# Designing an antibody Fv against a YqzH-like protein

Target, a YqzH-like protein from Fictibacillus: MEEHLLRKWLEKALLTYFDDKETIPYTEKEYALLLEHIQKEWQTAEGSDPYLAVQDVVYDFVTQQ

Starting Fv, with heavy (HC) and light (LC) chains each numbered sequentially: VH: QVQLVQSGAEVKKPGSSVKVSCKASGGSISTDIVSWVRQAPGQGLEWMGWIILAVDKTNYAQKFQGRVIITADESSNTAYMELNSLKSEDTAVYYCAKLILGGIRTIGGKRKVDPDIWGQGTMVTVSS VL: DIVLTQTPLSLPVSLGDQASISCRSSQSPPNKNAPSFVHWYLQKPGQSPKLLIYKTSILASGVPDRFSGSGSGTDFTLKISRVEAEDLGVYFCSQRLPGLPPTFGAGTKLELK

Here is the predicted structure of the unmutated complex.
Amino acid sequence: MEEHLLRKWLEKALLTYFDDKETIPYTEKEYALLLEHIQKEWQTAEGSDPYLAVQDVVYDFVTQQ
Amino acid sequence: QVQLVQSGAEVKKPGSSVKVSCKASGGSISTDIVSWVRQAPGQGLEWMGWIILAVDKTNYAQKFQGRVIITADESSNTAYMELNSLKSEDTAVYYCAKLILGGIRTIGGKRKVDPDIWGQGTMVTVSS
Amino acid sequence: DIVLTQTPLSLPVSLGDQASISCRSSQSPPNKNAPSFVHWYLQKPGQSPKLLIYKTSILASGVPDRFSGSGSGTDFTLKISRVEAEDLGVYFCSQRLPGLPPTFGAGTKLELK
Repeated sequence: MEEHLLRKWLEKALLTYFDDKETIPYTEKEYALLLEHIQKEWQTAEGSDPYLAVQDVVYDFVTQQ
Repeated sequence: QVQLVQSGAEVKKPGSSVKVSCKASGGSISTDIVSWVRQAPGQGLEWMGWIILAVDKTNYAQKFQGRVIITADESSNTAYMELNSLKSEDTAVYYCAKLILGGIRTIGGKRKVDPDIWGQGTMVTVSS
Repeated sequence: DIVLTQTPLSLPVSLGDQASISCRSSQSPPNKNAPSFVHWYLQKPGQSPKLLIYKTSILASGVPDRFSGSGSGTDFTLKISRVEAEDLGVYFCSQRLPGLPPTFGAGTKLELK
């Protein structure tokens, strides 16, 4: 798995909701949780777009906070 | 296949507390959002709070802050909601619900979301 | 605070009718949060709520194609192309915004004439 690439996409998606990286309030445990769900959605989906998986997971997490 | 089973109905006096359990089968509750929502008779839905056990995070609606405690136990795969200082206005059906983060699949060219999982509800009646 | 206004509050129908339910959010489109979505739930008598539509237009698995959702900004609509008996119940819209708790509309009761 290219976790470094997924983490970069995750951070970019979070910047839709936060002004910059310093204002993102999430811990490394929360990042790990998000990456786990993104990888699971991407790996199990036929024709799933990994970009969409990142967007969906981020939306769900940020809007439940 | 995945189910949430809640504890049975309760009758409580004003000023007391209630603790409702929500046991999951067919999947861990630790990495998902477990939410609590109530519905007073003849009324709409009211969100109370949630827990994500894997990251030790809870959040409560301001209306319930200080009166509600949401916990979970990974070993029993059970979430709990405790509501203190009960009033007659707290008479309601209390639901737990489990949301998988992301849960979107593309099947046959169509995006679908996985169904949410709700418990059957627990009636809590507060009367003197 | 988000207020979701559903119209109508009661919608009497005959089976086979088209049905349309409106949800209006008191919030303007978010200036720093690009997407504005609602979610739709159905609660049948004696049952817990169930998600029908996610992010305005994405159907939950197992929801028939006669259901559709649309909208943007503050105005959102759920449509049923041909009402069946299993569709009767109370429909709730819900909205989530970053840093705010989820909110629900008061519900629209879809019922037989």

All structures here were computed, and every shift in binding reflects how a structure prediction model rated that variant's interface, with nothing measured.

## The heavy chain against the helix bearing target H37

The first trial, HC T31K in CDR-H1, was predicted to be beneficial. Threonine had rested against target L33, with a backbone hydrogen bond to H37. Lysine kept both and also reached target E36, lying along it and forming a salt bridge. That charge pairing probably explained the gain, even though HC L101 lost touch with target L33. This variant became the incumbent, the best design so far.

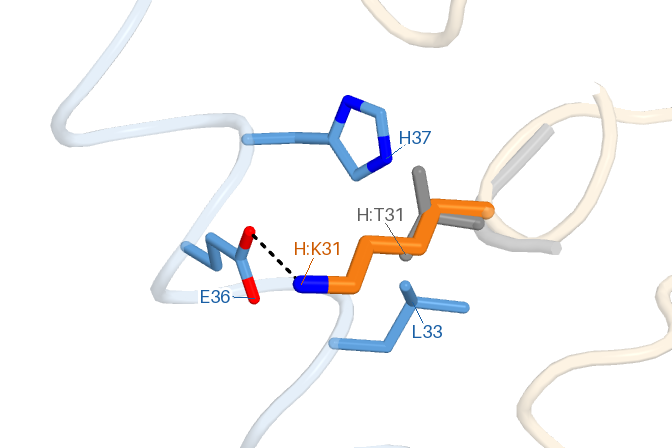
HC T31K beside target L33, E36 and H37, with the old side chain gray, the new one orange and target residues blue. Each close-up shows one of several predicted models, with close polar atoms joined by dashes; the discussion ignores those that don't recur across predictions.

HC L101F, in CDR-H3, was predicted to be beneficial as well. Leucine had touched target H37, D60 and F61. Phenylalanine kept H37 and F61, along with a backbone hydrogen bond to H37, and traded D60 for L33, L34 and V57. The larger ring seemed to fill this mostly hydrophobic patch between helices more completely. The change was carried forward.

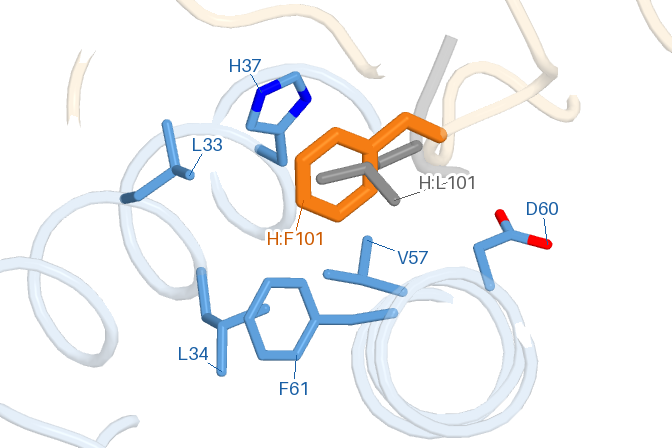
HC L101F with target L33, L34, H37, V57, D60 and F61.

## CDR-H3 and the periphery of the site

The next trial, HC I104L, was predicted to be neutral. Both isomers leaned on target D56, so the branching of the side chain appeared to matter little. The incumbent kept isoleucine.

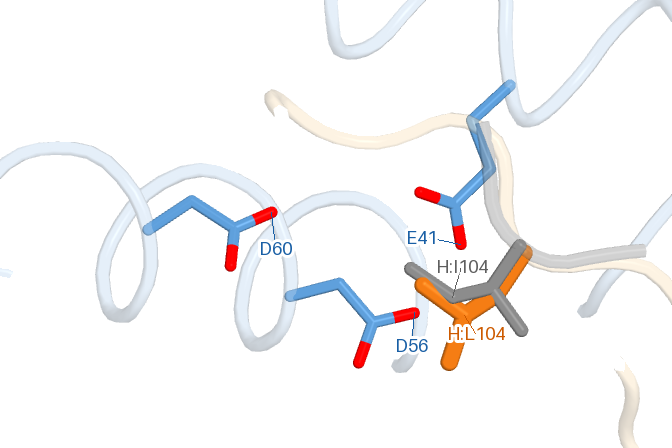
HC I104L with target E41, D56 and D60.

For HC I100S, the prediction was also neutral. Isoleucine had only grazed target D60 and Q64, whereas serine hydrogen-bonded to D60 and, through its backbone, to Q64. The backbone of HC F101 gained a bond to D60 too, but HC D56 lost its salt bridge to target K29. The gains and the loss may have offset each other, and serine was not retained.

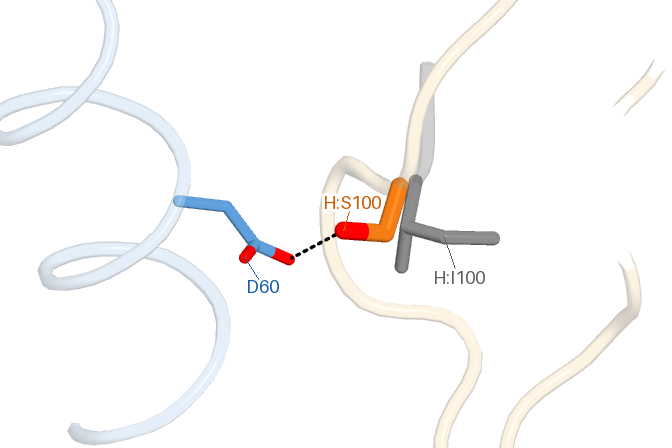
HC I100S beside target D60.

HC T106N, further along CDR-H3, was predicted to be neutral. Threonine had brushed E46 in a target loop, and asparagine lay just as loosely against A45, E46 and G47. Neither small polar residue took a real hold, and the incumbent stood.

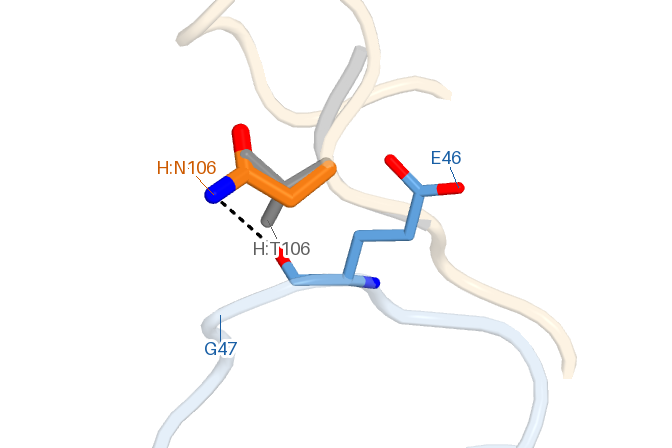
HC T106N near target E46 and G47.

A neutral prediction followed for LC L100K, in CDR-L3. Neither leucine nor lysine made lasting contact with the target, so the added charge apparently had no partner. Leucine stayed.

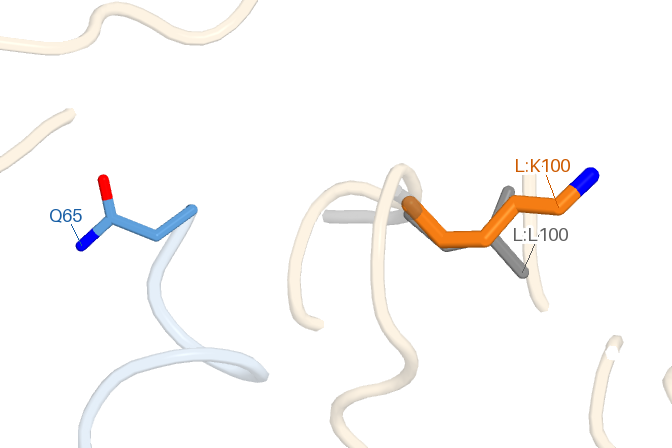
LC L100K with target Q65.

HC I104R was predicted to be deleterious. Arginine still lay against target D56, formed a salt bridge with D60 and made a backbone hydrogen bond to E41, while LC Y54 gained contact with target Y59. These contacts did not explain the setback. Since leucine had been tolerated, the position may prefer a compact aliphatic residue to a long charged one. The change was discarded.

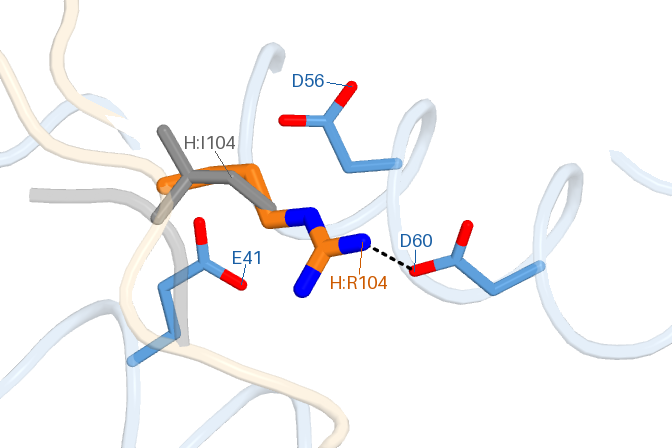
HC I104R with target E41, D56 and D60.

In CDR-H1, HC D32S was predicted to be neutral. Aspartate had only skimmed target H37, and serine made no persistent contact, so there was probably little to lose. The incumbent was unchanged.

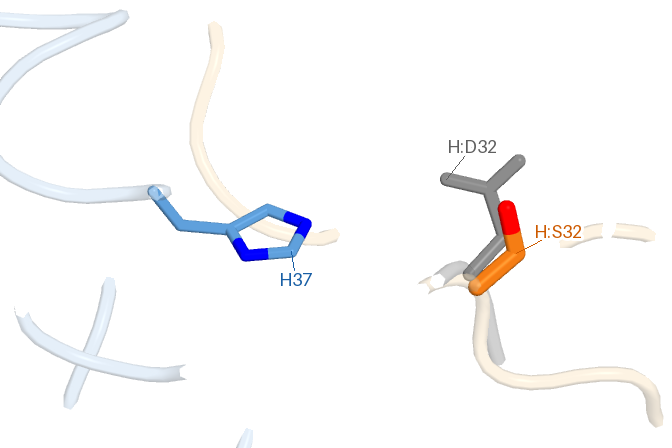
HC D32S near target H37.

The prediction for HC T106E was deleterious. Like threonine, glutamate only brushed target E46. Because uncharged asparagine had been tolerated, repulsion between the two carboxylates was a plausible cause. Threonine remained.

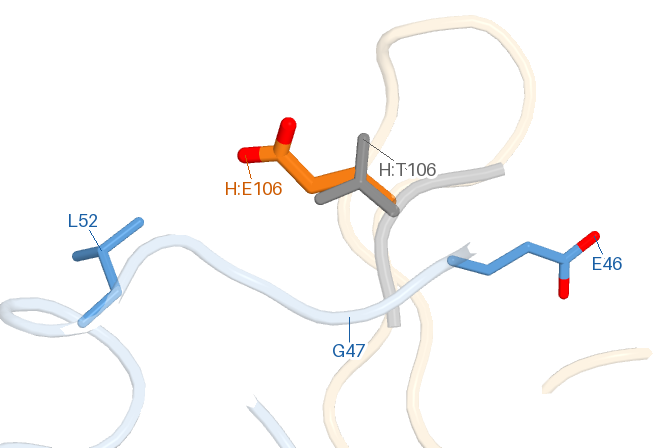
HC T106E with target E46, G47 and L52.

LC P101T, in CDR-L3, was predicted to be beneficial. Neither residue held a steady contact with the target, so direct interactions could not account for this. Removing proline's backbone constraint may have let the loop settle differently, perhaps helping LC R96 and P98, which did touch the target. The change joined HC T31K/L101F in the incumbent.

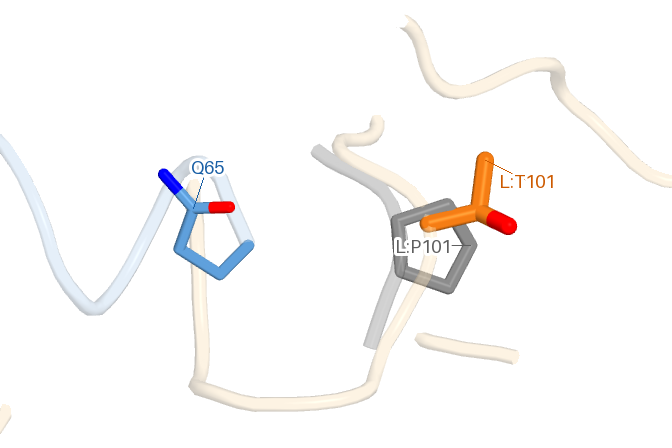
LC P101T with target Q65.

## CDR-H2 and CDR-H1 along target K29 to H37

HC V55D, in CDR-H2, was predicted to be strongly deleterious. Valine had nestled against target K29, E30 and L33. With aspartate, the model could not place the antibody reliably, so no new contacts could be read. A carboxylate would probably be a poor fit against a leucine and beside a glutamate, even with K29 nearby. The incumbent kept valine.

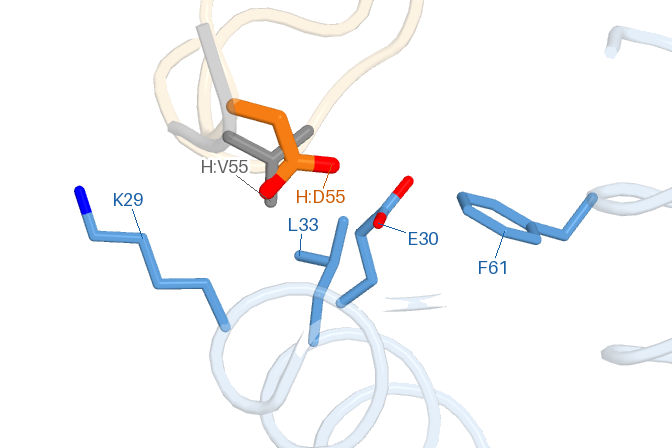
HC V55D laid onto the earlier design's pose, with target K29, E30, L33 and F61.

Tried again on the updated incumbent, HC D32S was once more predicted to be neutral. As before, a faint touch on target H37 disappeared, and the change was not adopted.

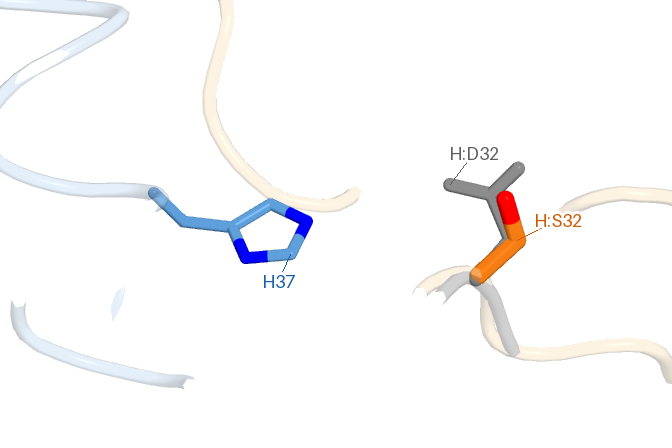
HC D32S with target H37.

## CDR-H3 around target D56, D60 and F61

The reversion HC F101L was predicted to be deleterious. Leucine still met target L33, H37 and F61 and picked up D60, but it no longer reached L34 or V57. Elsewhere, HC I104 lost its backbone bond to target E41, and LC K55 lost its bond to the backbone of target D56 and its salt bridge to D60. LC R96 gained a salt bridge to D60. The result supported the idea that the ring filled the patch better, and phenylalanine stayed.

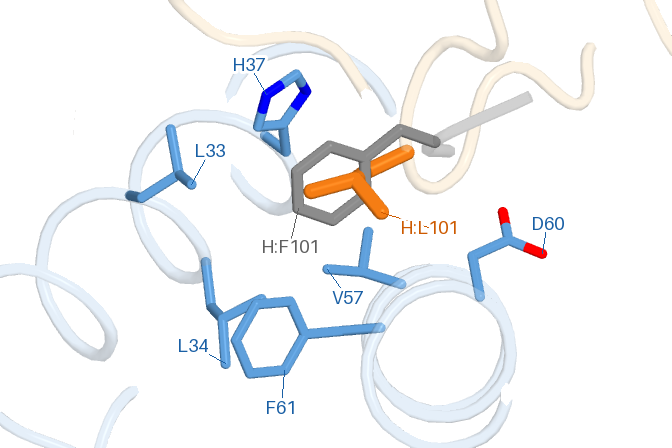
HC F101L with target L33, L34, H37, V57, D60 and F61.

HC I100R was predicted to be deleterious too. Where isoleucine had grazed target D60, arginine formed a salt bridge with it, as did LC R96, and LC Y54 gained contact with target Y59. However, HC I104 let go of target E41, LC P35 left target Y17, and LC K55 lost its bond to the backbone of target D56. Given that small serine had been tolerated, the bulky cation may have disturbed an already crowded region. It was not kept.

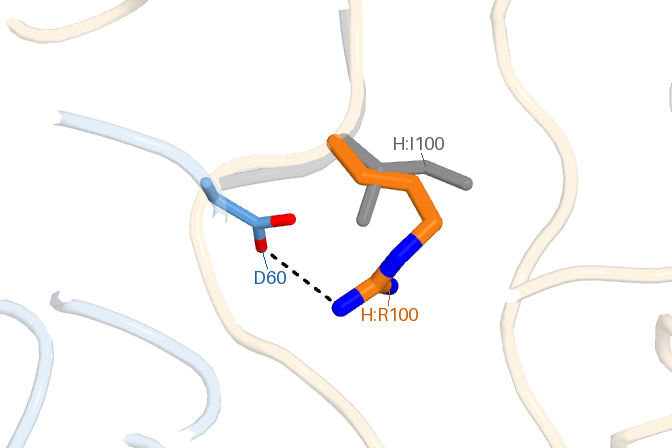
HC I100R beside target D60.

For HC R111E, the predicted effect was deleterious. Arginine had formed a salt bridge with target D56, while glutamate found no stable partner. HC I104 also lost its bond to target E41, LC Y54 its nonpolar contact with D60, and LC K55 its bond to the backbone of D56. Reversing the charge likely turned attraction into repulsion and loosened the neighboring contacts. The incumbent retained arginine.

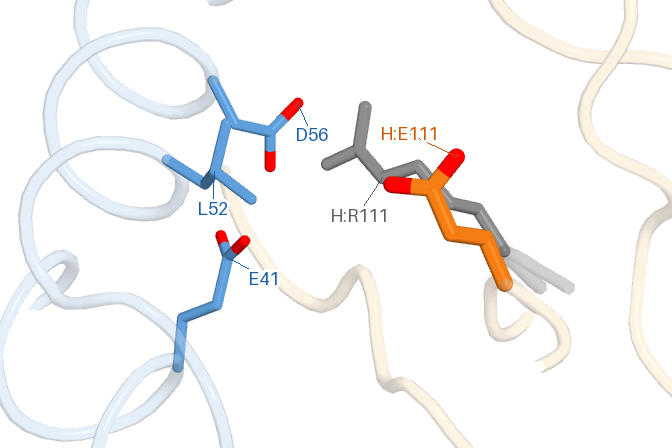
HC R111E with target E41, L52 and D56.

## What the target wants from a binder

The best design carried HC T31K/L101F and LC P101T. It was predicted to bind far better than the starting Fv, with a confidently modelled interface.

Its sequence: VH: QVQLVQSGAEVKKPGSSVKVSCKASGGSISKDIVSWVRQAPGQGLEWMGWIILAVDKTNYAQKFQGRVIITADESSNTAYMELNSLKSEDTAVYYCAKLIFGGIRTIGGKRKVDPDIWGQGTMVTVSS VL: DIVLTQTPLSLPVSLGDQASISCRSSQSPPNKNAPSFVHWYLQKPGQSPKLLIYKTSILASGVPDRFSGSGSGTDFTLKISRVEAEDLGVYFCSQRLPGLTPTFGAGTKLELK

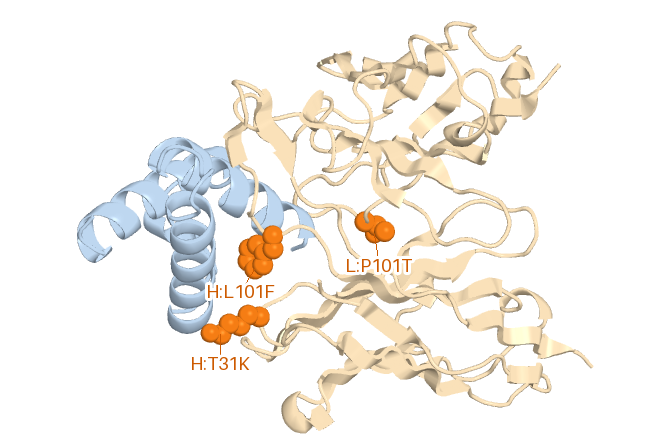
The whole final complex, with the target pale blue, the binder pale orange and side chains that differ from the start as orange spheres.

The predictions favored an aromatic ring at HC 101, filling the patch of target L33, L34, H37, V57 and F61, and a small hydrophobic residue at HC 55 against target L33. They favored positive charges at HC 31 and HC 111, paired with target E36 and D56, and an aliphatic residue at HC 104. Threonine was preferred to proline at LC 101, for reasons the contacts did not reveal.

Other parts of the modelled interface went untested. HC W50 and LC R96 held the target's C-terminal end, LC F37, H39 and K55 surrounded target Y59, and LC A34, P35 and P98 met target Y17.

The predictions disfavored acidic residues at HC 55, 106 and 111, each close to a target carboxylate. They also disfavored arginine at HC 100 and 104, although both reached target D60. On this acidic surface, a new salt bridge was not enough by itself, and added positive charge was favored only at HC 31, where it reached a new partner and kept that position's existing contacts.